Interviewer: The target is a DUF5678 domain-containing protein from Protostomia.

Target sequence: MPKAFDLPARRDEFLNYAKNHPDTLWVKKNNEHRGIKIQSVKTIDLSDKNSFIQEYLSHPFLIDNR

Starting antibody Fv, each chain numbered sequentially: VH: QVQLQQSGPDVVRPGVSVKISCKGSGYSITYVQMHWVKQSHAKSLEWIGVILLPINYLKYNQKFKGKAAITVDKSSSTAYLELARLTSEDSAIYYCASQGVNTAMDYWGQGTSVTVSS VL: DIVLTQSPATLSVTPGDSVSLSCRASQTVRNDLHWYQQKSHESPRLLIKYATTLESGIPSRFSGSGSGTDFTLSINSVETEDFGMYFCQQDYYYPYTFGAGTKLELK

In silico complex, binder last:
């Protein structure tokens, strides 16, 4: 199940989780009018009230090889 | 490197429908936001809508609801735009464009010309 | 819908001139304002994302500024390959919208 965090209530939980998963990408859902973006934790604006951050299941960067 | 290859131009009669394809290469387009954009004139760009499959998200500009349908075939990494009940007002160039991480629409297809002739 | 008003509609210059293109939003889009170039017979090309961030591969003579409702694209010392259309676009609110464009042309 993808991890998800209601904001602002679970902001500290999100930051702690994201600190330990720095390669994880996220989508932020506000009301239905705001544009959805695929972002890293560094670029997400956490000041929006009544928003929801959901783990975006993607790992194209770990193509493996060495 | 992402490349978006669109289907060739269509000349069609009023009242029929057309389906435009946009094939991604370089990696799967199912992991980005795929947008469709209409350009009626050199200056007139209109956003049609977006699909983002991993979260089951599909959003249309209300202007195009009932006109446009956006779908994706995962197995071929191809997005589609279907335009219904065409009129001369639908004659335009249609672009697919992808939006990746921390960015805007950074990759664009070459455009597909649709001409509705009576 | 957020209306993006670009001005001027046409800007006639000689190579070497420095120019500024304006985009004004009808309500705040914070920094979710992007600039594209479209040359004749080509697809749009991303130049500036998030108002100020230069896209990889774009010459440093291009820069963006502004936030909220007033945005500027600047070209320092225009080159002949810069002629074409320039569009601003916002992705803060649905529907996403574009300005009508500024045509940069040889004087």

Designer: All structures and outcomes here are computed predictions, untested by experiment.

Interviewer: The first trial pairs heavy leucine 52 to phenylalanine with light tyrosine 96 to arginine. They originally touch target Tyr56 and Gly35, respectively. What happens?

Designer: The predicted effect is negative. Heavy Phe52 also reaches target Ile36 and Ile38, and light Arg96 hydrogen-bonds to target Arg34's backbone. But light Asp91 loses its salt bridge to target Lys37, which may outweigh those gains.

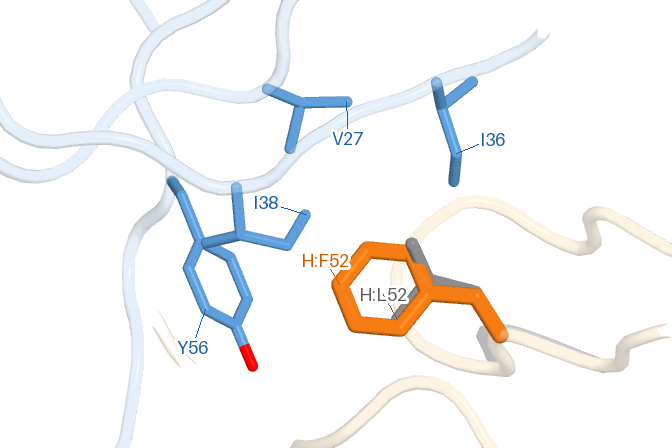
Heavy leucine 52 to phenylalanine near target Ile36, Ile38 and Tyr56, with the old side chain gray, the new orange and target residues blue. Only one of the repeated predictions is pictured each time, with dashes for its possible hydrogen bonds; the description keeps to bonds found in a majority of the models.

Interviewer: What about light tyrosine 96 to asparagine, alone, where the ring meets target Gly35?

Designer: That is expected to give a weaker binder. Asparagine makes no lasting contact, probably because it is too short to cover the glycine.

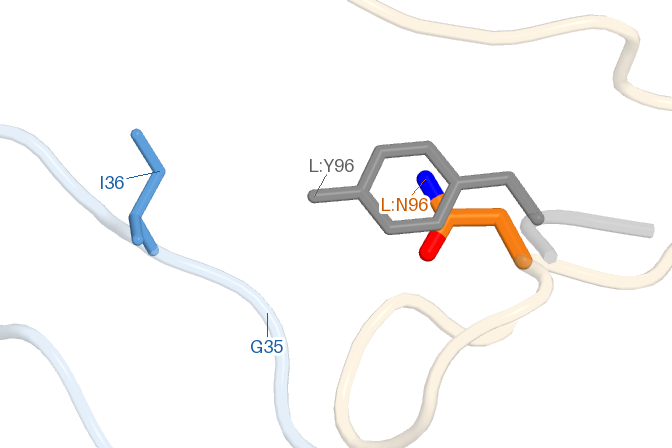
Light tyrosine 96 to asparagine, with target Gly35 and Ile36.

Interviewer: And light tyrosine 93 to glutamate with light tyrosine 96 to valine? The first ring lies against target His33 and Arg34, the second against Gly35.

Designer: The predicted effect is strongly negative, and the pose is too uncertain to read contacts from. Removing both rings may leave that target loop poorly supported.

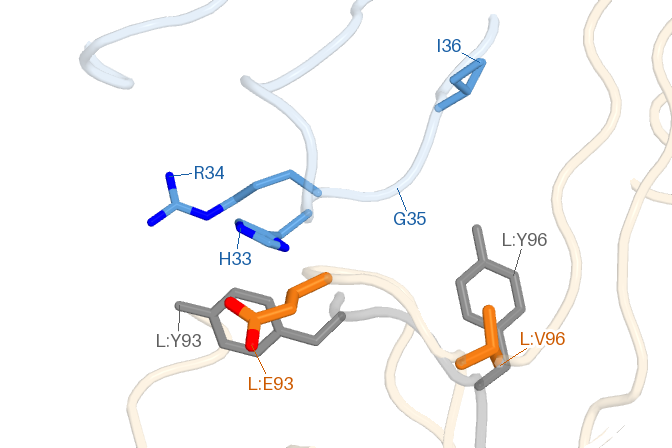
Light tyrosine 93 to glutamate and tyrosine 96 to valine, with target His33 through Ile36.

Interviewer: Take heavy valine 32 to isoleucine and heavy proline 54 to phenylalanine. The valine grazes target Ile38 and Tyr56, and the proline rests on Tyr56.

Designer: These are predicted to destabilize the complex. Heavy Ile32 has no consistent partner, and heavy Phe54 meets target Ser58 instead. Proline's compact, rigid ring may suit this loop better, though the replacements can't be separated.

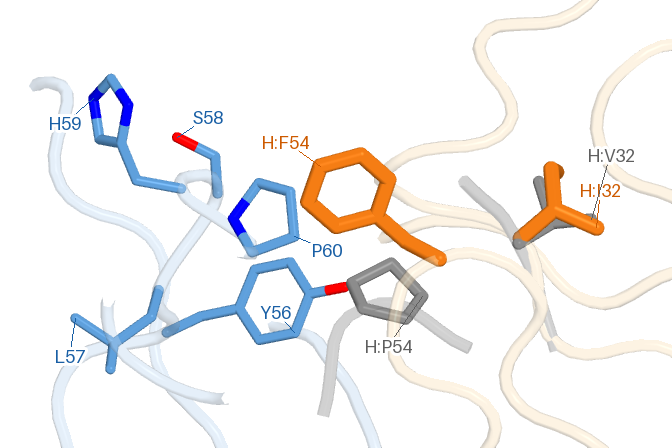
Heavy proline 54 to phenylalanine and valine 32 to isoleucine near target Tyr56 through Pro60, with the old binder overlaid on the new pose.

Interviewer: How about heavy proline 54 to isoleucine with light tyrosine 93 to leucine? They touch target Tyr56 and the His33–Arg34 pair, respectively.

Designer: The expectation is a weaker binder, with no reliable pose. Both replacements are hydrophobic, so shape may matter at one or both sites.

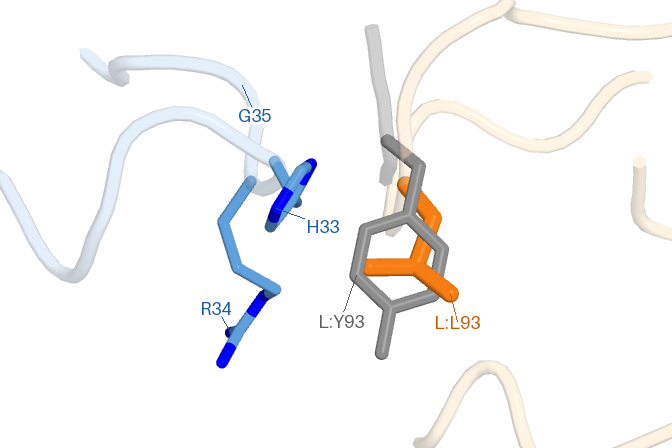
Light tyrosine 93 to leucine, with target His33, Arg34 and Gly35.

Interviewer: Consider light tyrosine 92 to phenylalanine. The tyrosine lies against target Arg34 and shares a backbone hydrogen bond with Gly35.

Designer: The predicted effect is positive, so this becomes the parent sequence. Both contacts persist, a backbone bond to target Arg34 appears, and heavy Leu52 gains target Ile38. Perhaps the ring does the work, while the hydroxyl costs something to shield from water.

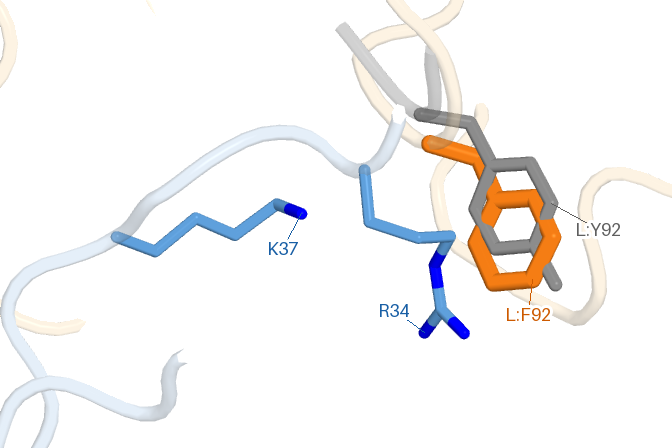
Light tyrosine 92 to phenylalanine, with target Arg34 and Lys37.

Interviewer: Now light aspartate 91 to phenylalanine and light tyrosine 94 to phenylalanine. The aspartate makes a salt bridge and backbone bond with target Lys37. The tyrosine covers target His33 through Gly35 and hydrogen-bonds to the backbones of His33 and Ile36.

Designer: This is expected to be a much weaker binder. Light Phe91 only brushes target Lys37, and light Phe94 keeps its packing but loses the Ile36 bond. Heavy Asn102 also loses its backbone bond to target Ile38. The missing polar contacts probably matter, though neither replacement is isolated.

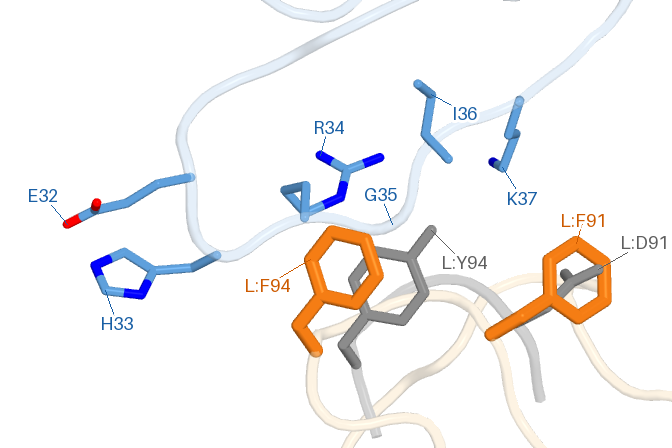
Light tyrosine 94 to phenylalanine and aspartate 91 to phenylalanine, with target Glu32 through Lys37.

Interviewer: Heavy glutamine 33 hydrogen-bonds to target Ile36's backbone. What does heavy glutamine 33 to serine do?

Designer: The predicted effect is neutral, and the parent sequence stays. Serine loses that bond and just skims target Ile38, while heavy Ile55 picks up target Val27. The bond seems dispensable, or else compensated.

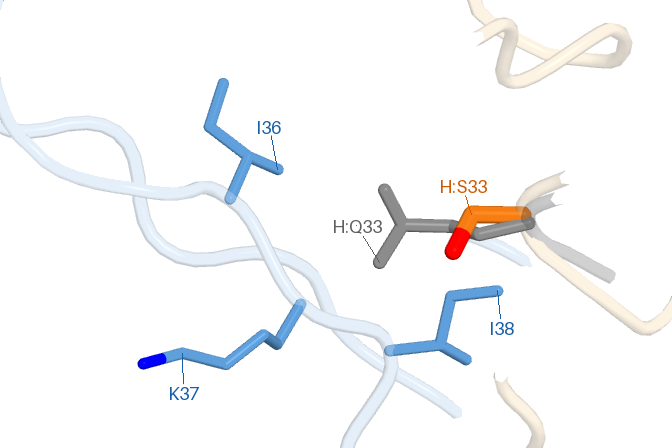
Heavy glutamine 33 to serine, with target Ile36, Lys37 and Ile38.

Interviewer: And heavy tyrosine 57 to alanine, where the ring sits against target Ile36?

Designer: It is predicted to destabilize the complex. Alanine no longer reaches the target, and heavy Tyr31 loses its backbone bond to target Tyr56. The isoleucine likely benefits from a large hydrophobic neighbor.

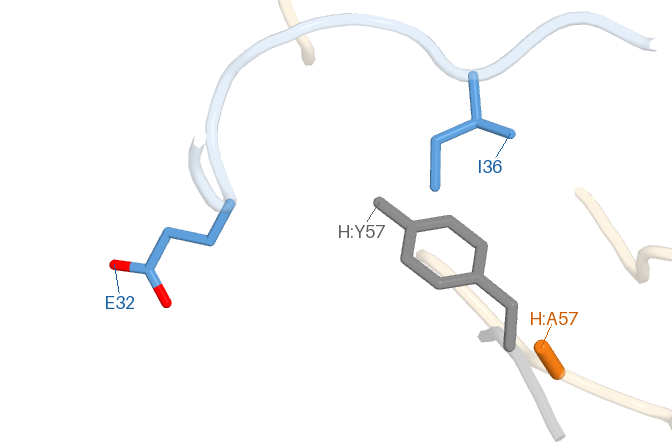
Heavy tyrosine 57 to alanine, with target Glu32 and Ile36.

Interviewer: What about light phenylalanine 92 to tryptophan? The phenylalanine lies on target Arg34, with backbone bonds to Arg34 and Gly35.

Designer: A far weaker binder is expected. Tryptophan keeps the packing and the Gly35 bond, but drops the Arg34 bond. That hardly explains so large a decline; the double ring may be too bulky.

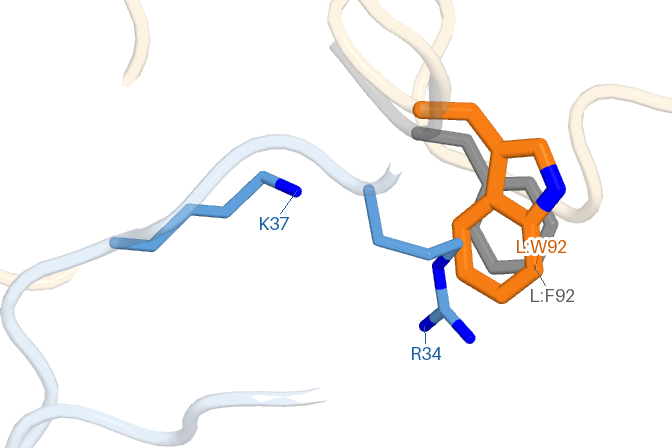
Light phenylalanine 92 to tryptophan, with target Arg34 and Lys37.

Interviewer: Suppose we take light tyrosine 93 to serine, at the contact with target His33 and Arg34.

Designer: The predicted effect is negative. Serine scarcely reaches either residue, and light Phe92 loses its bond to target Arg34. Every trial removing this tyrosine has fared worse, suggesting that its broad ring suits those flat side chains.

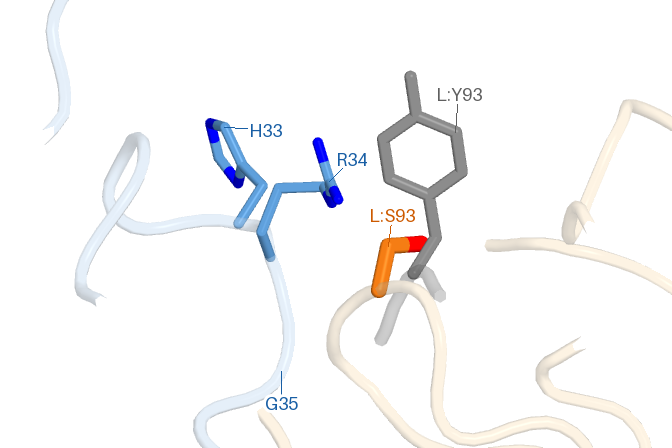
Light tyrosine 93 to serine, with target His33, Arg34 and Gly35.

Interviewer: How does heavy tyrosine 31 to phenylalanine fare with light aspartate 91 to serine? The tyrosine touches target Leu62 and Ile63 and has a backbone bond with Tyr56. The aspartate pairs with target Lys37.

Designer: They are predicted to destabilize the complex severely. Heavy Phe31 retains only target Ile63, and light Ser91 only the backbone bond to target Lys37. Both trials removing this aspartate fall sharply, which points to its charge, although each includes another replacement.

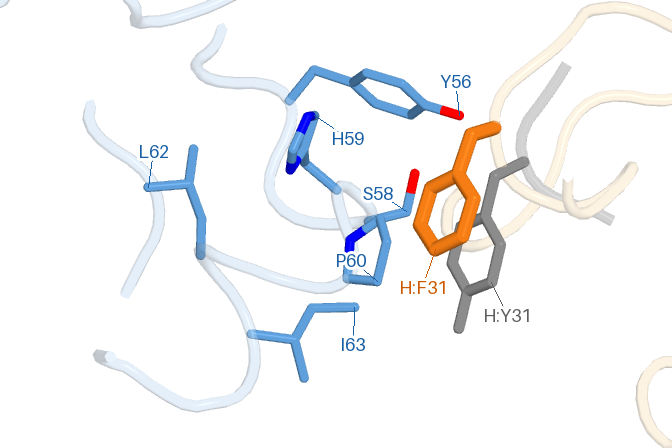
Heavy tyrosine 31 to phenylalanine, with target Tyr56, Leu62 and Ile63.

Interviewer: Then light phenylalanine 92 to tyrosine with light tyrosine 93 to glutamate? Both touch target Arg34; the first also bonds to Gly35, and the second touches His33.

Designer: This is expected to be a weaker binder. Light Tyr92 keeps the phenylalanine's contacts, but light Glu93 makes only glancing ones and no salt bridge with target Arg34. Opposite charge apparently cannot replace the ring, though the restored hydroxyl may cost something too.

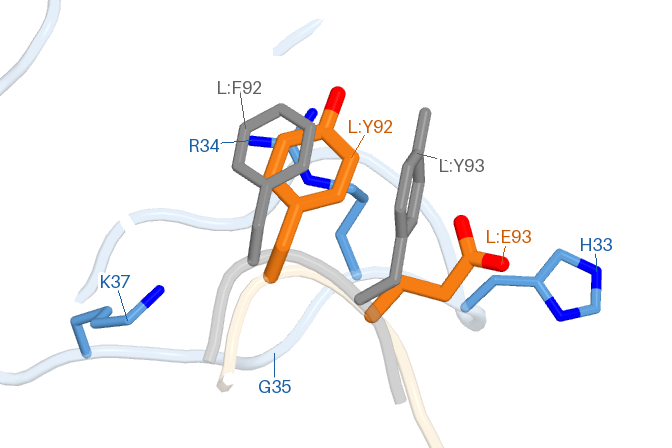
Light phenylalanine 92 to tyrosine and tyrosine 93 to glutamate, with target His33, Arg34, Gly35 and Lys37.

Interviewer: Consider heavy asparagine 102 to aspartate with light tyrosine 50 to arginine. The asparagine hydrogen-bonds to target Ile38, Ser40 and Thr43 and touches Gln39. The tyrosine grazes target Lys37 and Gln39.

Designer: These are predicted to stabilize the complex, and both enter the parent sequence. Heavy Asp102 keeps those bonds and adds packing on target Ser40, while light Arg50 reaches target Thr43. A charged acceptor may hold the serine and threonine hydroxyls more firmly, but either replacement could supply the gain.

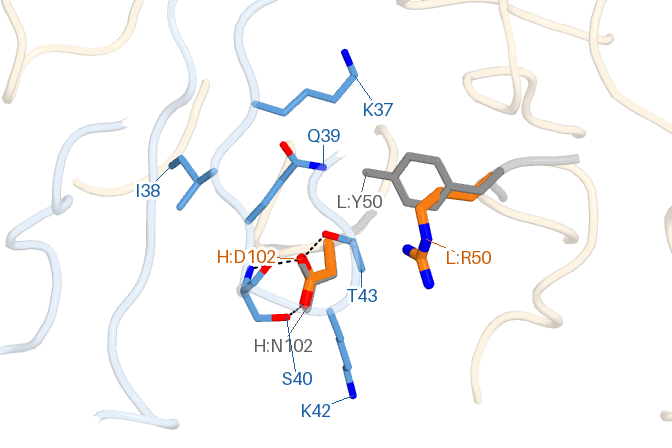
Heavy asparagine 102 to aspartate and light tyrosine 50 to arginine, with target Lys37 through Ser40, Lys42 and Thr43.

Interviewer: And light arginine 30 to glutamine? The arginine forms salt bridges with target Asp45 and Asp48, but also sits near the positive Lys28 and Arg34.

Designer: The predicted effect is negative. Glutamine keeps just a hydrogen bond to target Asp45. The salt bridges seem worth more than the relief from repulsion.

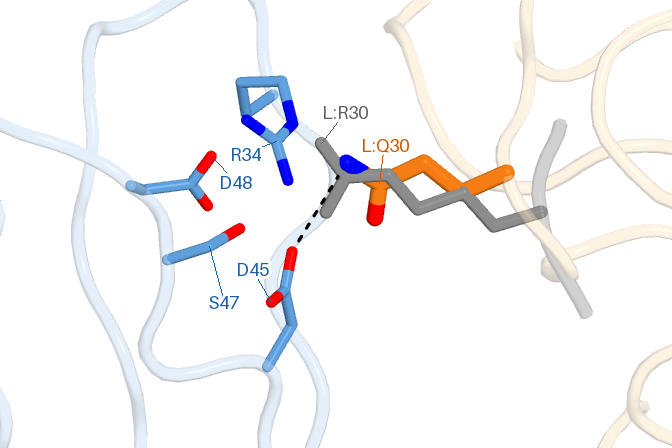
Light arginine 30 to glutamine, with target Arg34, Asp45, Ser47 and Asp48.

Interviewer: Which design is best overall?

Designer: The one combining light tyrosine 92 to phenylalanine, light tyrosine 50 to arginine and heavy asparagine 102 to aspartate. It is expected to be a much stronger binder than the start, and its interface is confidently modelled.

Its sequence is: VH: QVQLQQSGPDVVRPGVSVKISCKGSGYSITYVQMHWVKQSHAKSLEWIGVILLPINYLKYNQKFKGKAAITVDKSSSTAYLELARLTSEDSAIYYCASQGVDTAMDYWGQGTSVTVSS VL: DIVLTQSPATLSVTPGDSVSLSCRASQTVRNDLHWYQQKSHESPRLLIKRATTLESGIPSRFSGSGSGTDFTLSINSVETEDFGMYFCQQDFYYPYTFGAGTKLELK

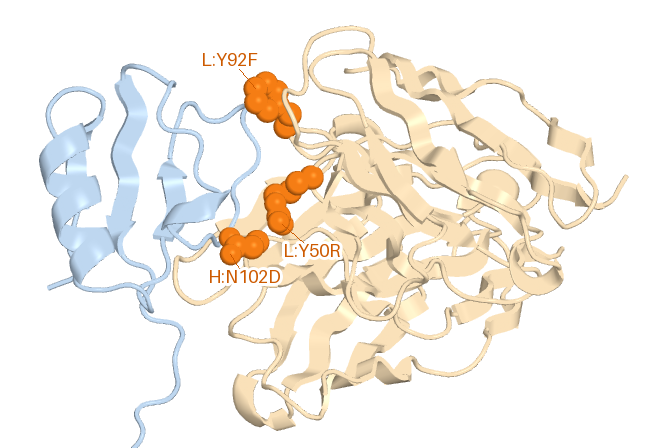
The final complex, with the target pale blue, the binder pale orange and side chains differing from the start as orange spheres.

Interviewer: What does this target want from a binder?

Designer: The predictions favor aromatic rings along target His33 through Ile36: phenylalanine at light 92, and tyrosines at light 93, light 96, heavy 57 and probably light 94. They favor light Arg30 facing target Asp45 and Asp48. Evidence from paired replacements supports light Asp91 beside target Lys37, heavy Pro54 against target Tyr56, and heavy Asp102 with light Arg50 around target Ser40 and Thr43. Heavy 33 tolerates serine. They disfavor trading those rings for small or charged side chains, putting tryptophan at light 92, and removing the charge at light 30 or, less certainly, light 91.